Scientist: The target is maleate cis-trans isomerase from a Deltaproteobacteria bacterium: MKLIGLISPNLSEDTLVDVYKILPEGIRIEGRALQVGTYTDSEFHRVEQSFADIVRDLARHPLDFLMVTGELFLSYKGPGSDRQVLELVKRMTPVPASTVLTAVVNGLRALGTRRVVMASPFPEDQDARLMRFLAHEGIEVVAHRCLGYENSTVIWTLPPETAYELASPLLREHPEVDGLYMPCNKWRTLSVIDRIEREFGKPVVTNTQAWVWEALRGMGMAKPILGYGRLLSSLKGMD

The starting binder is a nanobody, numbered sequentially: QVQLQESGGGLVQAGGSLRLSCAASGNVDSIKHMGWYRQAPGKEREFVAAINSGGGTRYADSVKGRFTISRDNAKNTVYLQMNSLKPEDTAVYYCASSPSNYWGQGTQVTVSS

The predicted pose of the binder on its target:
Amino acid sequence: MKLIGLISPNLSEDTLVDVYKILPEGIRIEGRALQVGTYTDSEFHRVEQSFADIVRDLARHPLDFLMVTGELFLSYKGPGSDRQVLELVKRMTPVPASTVLTAVVNGLRALGTRRVVMASPFPEDQDARLMRFLAHEGIEVVAHRCLGYENSTVIWTLPPETAYELASPLLREHPEVDGLYMPCNKWRTLSVIDRIEREFGKPVVTNTQAWVWEALRGMGMAKPILGYGRLLSSLKGMD
Amino acid sequence: QVQLQESGGGLVQAGGSLRLSCAASGNVDSIKHMGWYRQAPGKEREFVAAINSGGGTRYADSVKGRFTISRDNAKNTVYLQMNSLKPEDTAVYYCASSPSNYWGQGTQVTVSS
């Protein structure tokens, strides 16, 4: 059995159910929540103060990999702040570790995507910050649409069709882009990835898809996962 | 409980080699990862290399191609072979294990120019 330590801004039972739909058998999650409220700098700063203690607590478990999610938390201090978080984890434990931002950038690059459209549940100011992060990584967000939710409480209740309906016009309006990025682990996007890829002929990267892909690579478990887009089906090519 | 004991540090000329050892004792069956860290005076401790129970290895970019981590499961010992040593490799080298992040006492490596 393999054990992934997962640090997330917020965790709910429904979020973990979606993750387990794509995880291979024999992989379990030991999760911790940072407990982010409203998407504000003061909330991100507050949860940052407890981050090291959460890592220390998780590291008591026999982890095979440690994944840090929360792209808004990871990037709120600007480009490079995500790497500072990862370096702190690396100083604290020899467990292999990554972040969702590293995973998303790696996933987009592995699929040859450099110019994307972005559909997100976030407010405009958070999308702008995330787009600046991606630009520093060489990923251009050509256009975006967002839903404006200031916290995750409602996001997990949105049906997956909401993500399809937000993303589809972006892809139609921008046939020049290489793909679609959909952030947020609380946003139910997994079940629409294949549909979007088939309809538009372009790869889709989501946070949950990407961090699972990154963790499986980091644990040497490069078996394709079908039904959730090109990124997860590509795992065989990395063995 | 796990106890870690480093050995093999010393003084070496630039371009030379050293092999560090880390012997684990106690509840060694619980160990999933073992790694090497180093800390130079006035600097933060940094990751060097790690090996998991399945034999997979990881390295910091600064040591790739020069350092090799390996293990002897019968002896519960992990080794760090350090080749092509540079003065910037001078540090106290620490062994660490997970879970629970046990640390050894450290062994000094000094690379003279």

Colleague: All the structures and outcomes here are a model's predictions, unverified by measurement.

Scientist: Say we engineer His33→Phe + Arg58→Trp into the binder. His33 hydrogen-bonds to the target's Leu63 backbone and rests on Pro94, Val95 and Pro96; Arg58 bonds to the Pro94 backbone and touches Pro96. Gain, loss, or no real change?

Colleague: A large predicted loss, with no reliable pose. Both hydrogen bonds are probably sacrificed, though either mutation could be responsible.

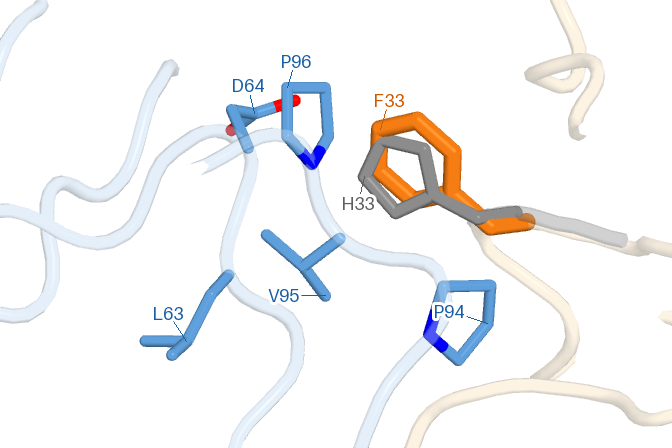
His33→Phe beside target Leu63 and Pro94 to Pro96, with the old side chain gray, the new one orange and target residues blue. Dashes in these pictures mark polar contacts in a single prediction; a bond that most other predictions lack is treated as absent in the text.

Scientist: Is the Arg58→Val + Pro99→Tyr variant predicted to bind more tightly than the current lead, still the starting design? Besides Arg58's contacts, this affects Pro99, which lies against target Arg60, His61 and Pro62.

Colleague: No, predicted binding is far weaker, and the binder can't be placed confidently. Valine cannot replace arginine's hydrogen bond, and tyrosine may crowd the target loop.

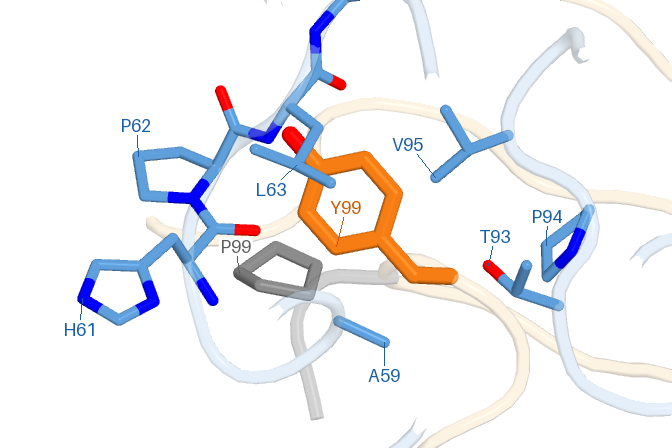
Pro99→Tyr laid onto the earlier pose, near target His61, Pro62 and Pro94.

Scientist: I'm considering ordering His33→Tyr alone, at the histidine touching target Leu63 and Pro94 to Pro96. Better or worse?

Colleague: Much worse in the prediction, with no dependable pose. Tyrosine can donate a hydrogen bond, but from farther out. Together with the phenylalanine candidate, this suggests the site suits a smaller, polar ring.

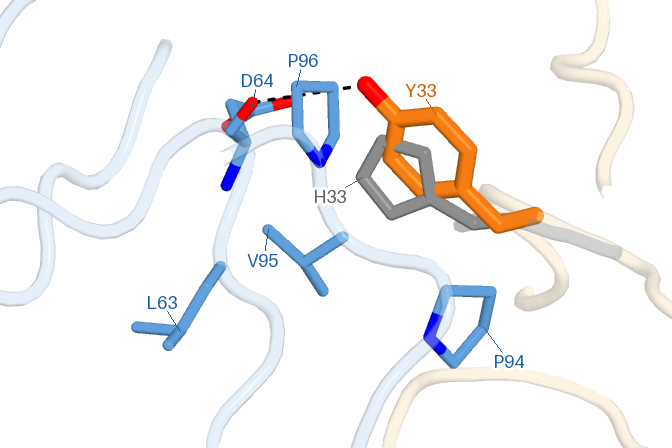
His33→Tyr beside target Leu63 and Pro94 to Pro96.

Scientist: Does Met34→Val + Ser98→Ala compromise recognition? Met34 has no consistent target contact, and Ser98 sits against target Pro94.

Colleague: No, predicted recognition improves, and this becomes the current lead. Val34 grazes Pro94, Ala98 keeps the packing there, and the binder's Lys32 gains a hydrogen bond to the target's Pro62 backbone. A methyl may suit proline's nonpolar ring better than a hydroxyl, or valine may reposition CDR1; their effects can't be separated.

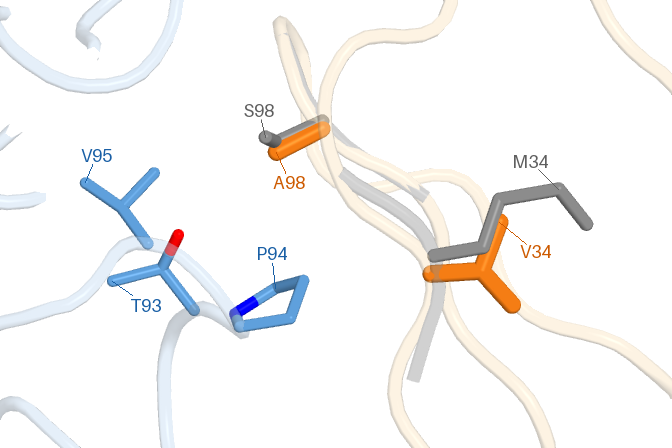
Met34→Val + Ser98→Ala with target Thr93, Pro94 and Val95.

Scientist: The binder's Gly35 just brushes target Pro94. Does Gly35→Tyr weaken the interaction?

Colleague: Yes, the modelled interaction weakens sharply, and no convincing pose emerges. There is probably too little room for a ring where glycine approaches the target.

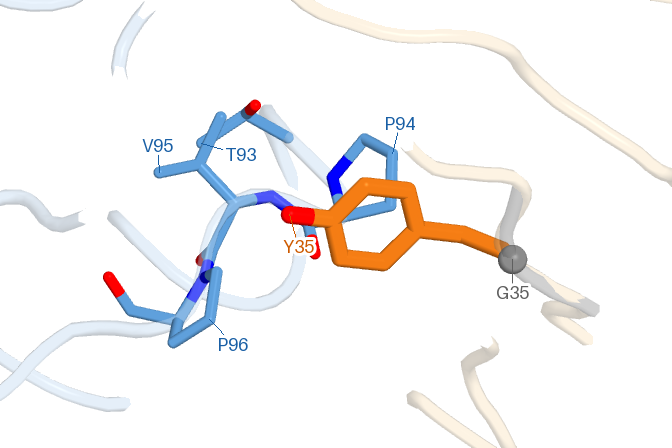
Gly35→Tyr laid onto the earlier pose, near target Thr93 to Pro96.

Scientist: Suppose we introduce Val28→Thr + Asn101→Phe. Val28 makes no lasting contact, while Asn101 hydrogen-bonds to the target's Met92 backbone and to Thr93, which it also rests against. Gain or loss?

Colleague: A large computed loss. Thr28 stays uninvolved, Phe101 lies on target Ala59 and Thr93 without those bonds, and the binder's Pro99 loses touch with His61. The ring may displace CDR3, though Thr28 could act indirectly.

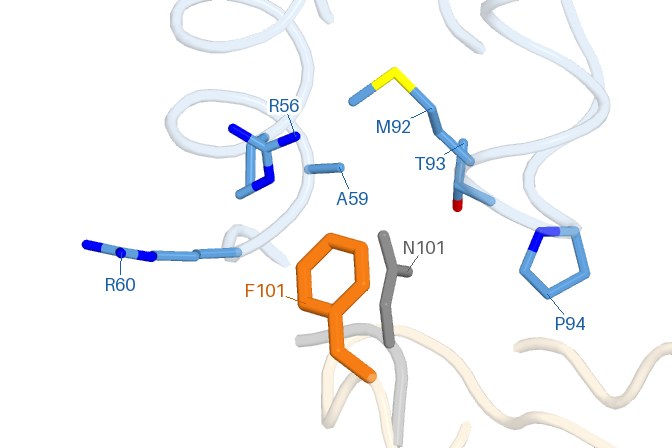
Asn101→Phe with target Ala59, Met92 and Thr93.

Scientist: The binder's Lys32 touches target Pro62, bonds to its backbone and forms a salt bridge with Asp64. Is the Lys32→His variant predicted to bind more tightly than the current lead?

Colleague: No, binding is expected to be much weaker, and the pose is uncertain. Histidine is shorter and mostly neutral, so it probably can't serve both partners.

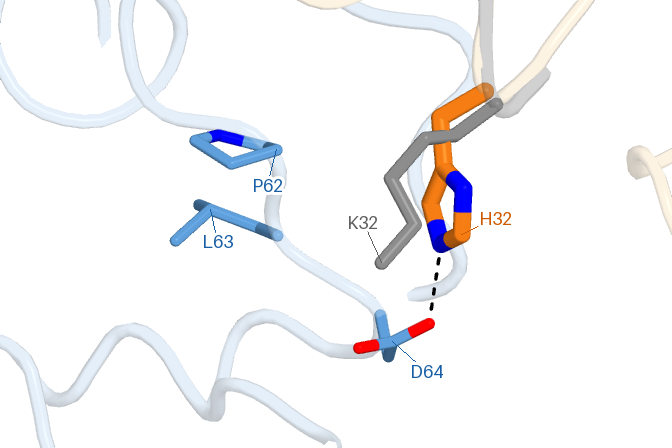
Lys32→His beside target Pro62, Leu63 and Asp64.

Scientist: Would Ser100→Arg + Asn101→Arg be a better or worse order? Ser100 shares a backbone-to-backbone hydrogen bond with target Ala59, and Asn101 bonds to Met92 and Thr93.

Colleague: Far worse, by prediction. Arg100 has no stable contact, and Arg101 touches Met92 but sits near the target's Arg56. Although the binder's Pro99 picks up contact with Arg60, charge repulsion and the lost backbone bond plausibly outweigh that.

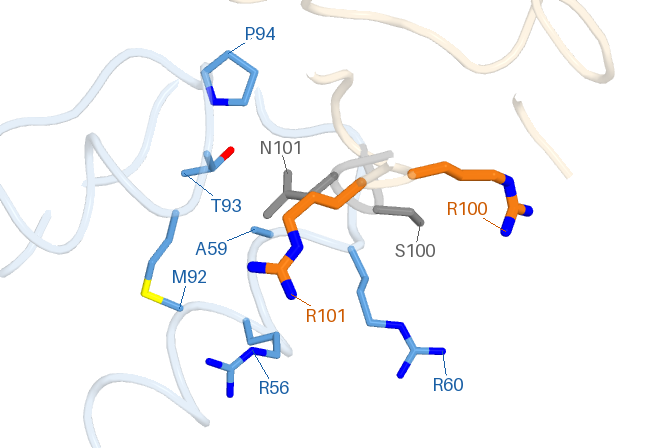
Ser100→Arg + Asn101→Arg with target Arg56, Ala59, Arg60 and Met92.

Scientist: Does Ser100→Gly, at that same link to target Ala59, compromise recognition?

Colleague: No, modelled recognition improves, making this the current lead. Gly100 keeps the backbone bond, while the binder's Asn101 loses its contacts with Met92 and Thr93, so those appear dispensable. The contacts don't explain the gain; perhaps glycine lets the loop turn with less strain.

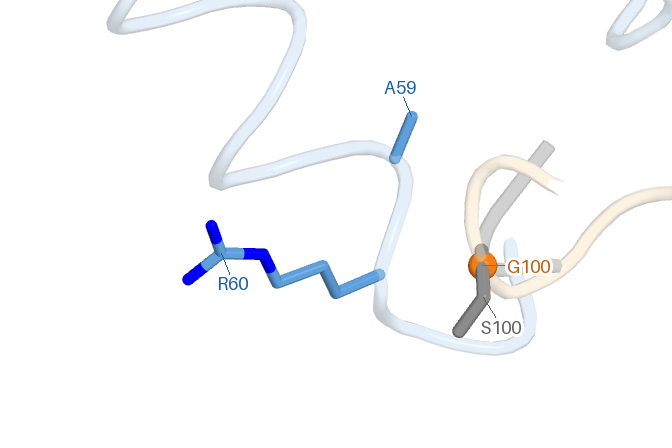
Ser100→Gly beside target Ala59 and Arg60.

Scientist: Gly100 now holds target Ala59 through its backbone. Does Gly100→Glu weaken the interaction?

Colleague: Yes, the predicted interaction is far weaker. Yet Glu100 keeps that bond and adds packing and a salt bridge with target Arg60, so the contacts don't account for it. Losing glycine's conformational freedom may cost more than an exposed salt bridge returns.

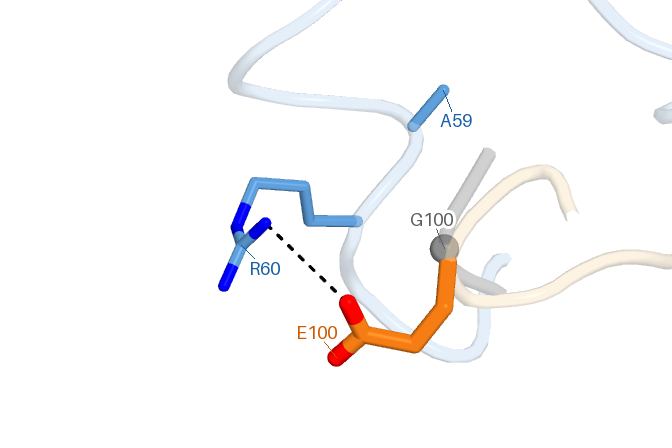
Gly100→Glu beside target Ala59 and Arg60.

Scientist: Say we make Ala50→Trp + Arg58→Val. Ala50 skims target Pro94, while Arg58 bonds to that residue's backbone and touches Pro96. Gain, loss, or no change?

Colleague: A large predicted loss, without a trustworthy pose. Tryptophan may collide with Pro94, and valine gives up the hydrogen bond. Arg58 has only changed alongside other residues, so its share is unclear.

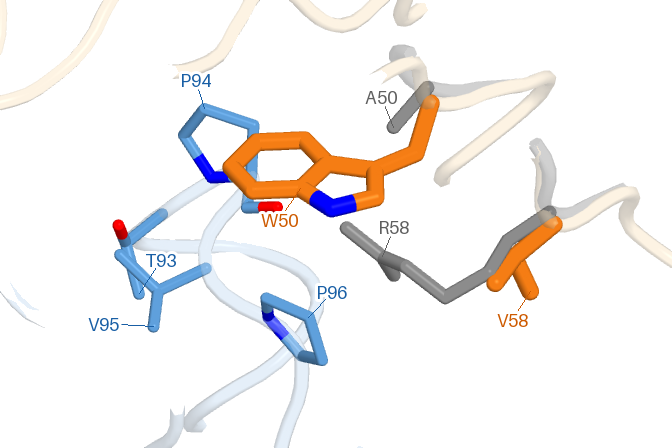
Ala50→Trp + Arg58→Val laid onto the earlier pose, near target Thr93 to Pro96.

Scientist: Is the Val34→Thr + Pro99→Glu variant expected to bind more tightly than the current lead? Val34 grazes target Pro94, and Pro99 rests on His61 and Pro62.

Colleague: No, computed binding is far weaker. Thr34 still grazes Pro94. Glu99 touches target Ala59, Pro62 and Val95 and makes a backbone hydrogen bond with Thr93, and the binder's Lys32 adds packing against Asp64. But Gly100 loses its bond to Ala59, suggesting that CDR3 shifts unfavorably.

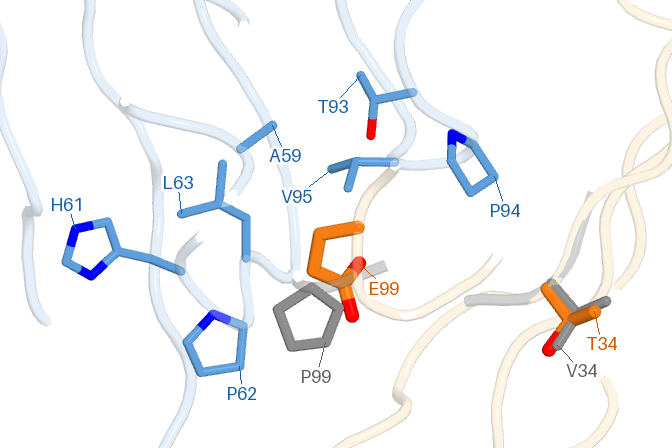
Val34→Thr + Pro99→Glu with target Ala59, Pro62 and Thr93 to Val95.

Scientist: Should I order Lys32→Tyr + Gly100→Leu? Lys32 engages target Pro62 and Asp64, and Gly100 bonds to Ala59. Better or worse?

Colleague: Predicted binding is much worse, with no settled pose. Tyrosine cannot form the salt bridge, and leucine restricts the backbone more than glycine does. Either could be enough.

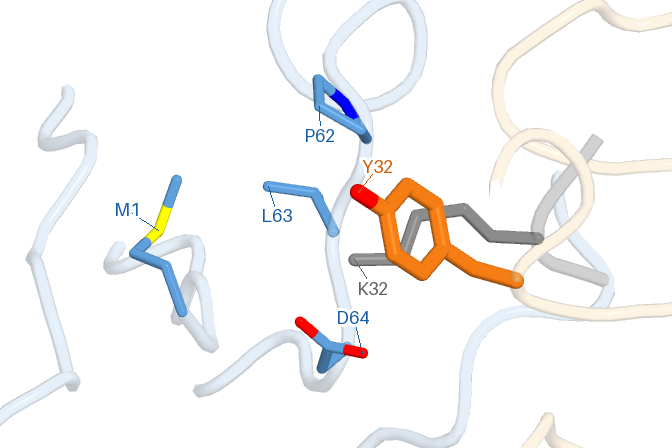
Lys32→Tyr beside target Met1, Pro62 and Asp64.

Scientist: Does Pro99→Lys, replacing the ring against target His61 and Pro62, compromise recognition?

Colleague: Yes, severely in the model, which finds no credible placement. Proline probably both shapes CDR3 and supplies compact packing, which a flexible, charged chain would struggle to match.

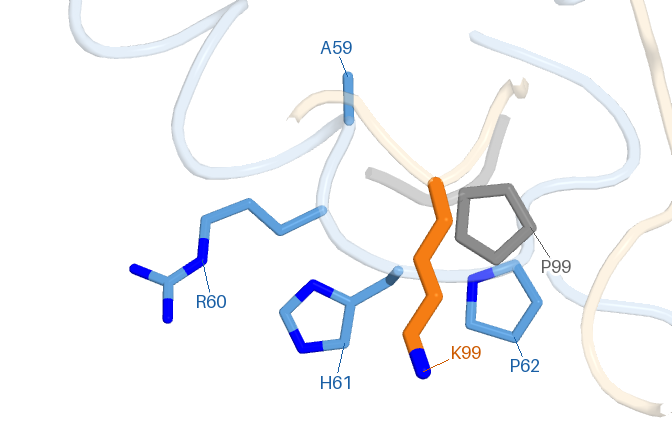
Pro99→Lys beside target Ala59 to Pro62.

Scientist: And does Pro99→Glu alone, facing the same His61 and Pro62 on the target, weaken the interaction?

Colleague: Yes, it is predicted to weaken greatly, with no reliable pose. Since both charges fare badly, losing proline's shape is the likelier cause.

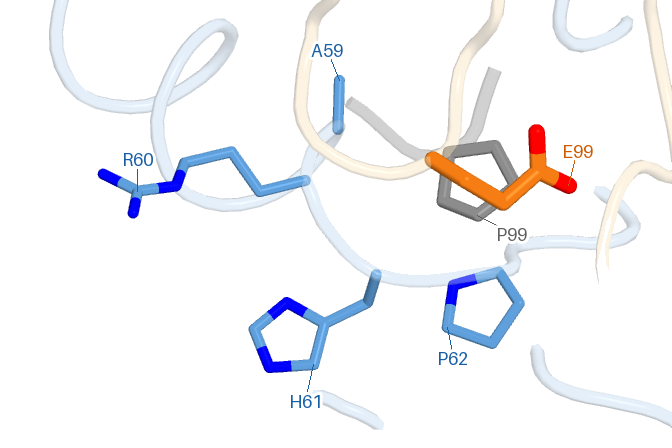
Pro99→Glu beside target Ala59 to Pro62.

Scientist: Which design is best overall?

Colleague: The one carrying Met34→Val + Ser98→Ala + Ser100→Gly. It is predicted to bind far better than the start, with a confidently modelled interface: QVQLQESGGGLVQAGGSLRLSCAASGNVDSIKHVGWYRQAPGKEREFVAAINSGGGTRYADSVKGRFTISRDNAKNTVYLQMNSLKPEDTAVYYCASAPGNYWGQGTQVTVSS

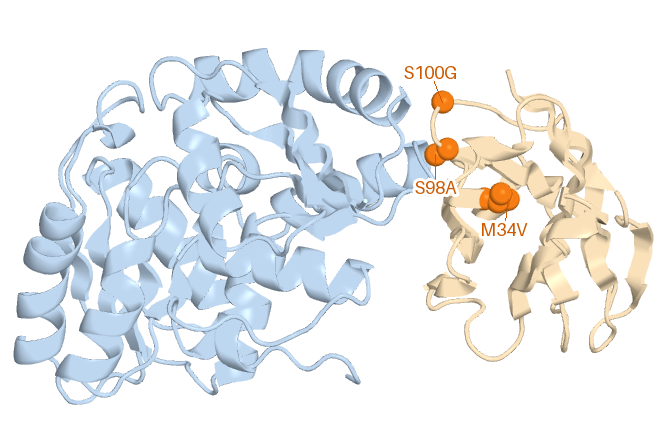
The final complex, with the target pale blue, the binder pale orange and side chains that differ from the start as orange spheres.

Scientist: So what does this target want from a binder?

Colleague: The predictions favor compact packing and hydrogen bonds to the target's backbone, around Ala59 to Asp64 and Lys90 to Pro96.

In CDR1, they favor a long, positive Lys32 reaching target Pro62 and Asp64, and a small, polar ring, His33, bonding to Leu63 while resting on Pro94 to Pro96. In CDR3, they favor a rigid Pro99 against target His61 and Pro62, followed by Gly100, whose backbone bonds to Ala59. A small, nonpolar Ala98 against target Pro94 is favored together with Val34.

The binder's Arg58 keeps its bond to the target's Pro94 backbone and looks worth retaining. In the framework, Tyr37 bonds to the backbone of target Lys90 and Thr93, and both it and Glu44 touch Arg91, though neither is varied here.

The predictions argue against large rings at binder positions 33 and 35, and probably 50, against replacing Lys32 or Pro99, against long side chains at 100, and probably against positive charge near target Arg56. Extra contacts, even a salt bridge, don't guarantee better predicted binding here.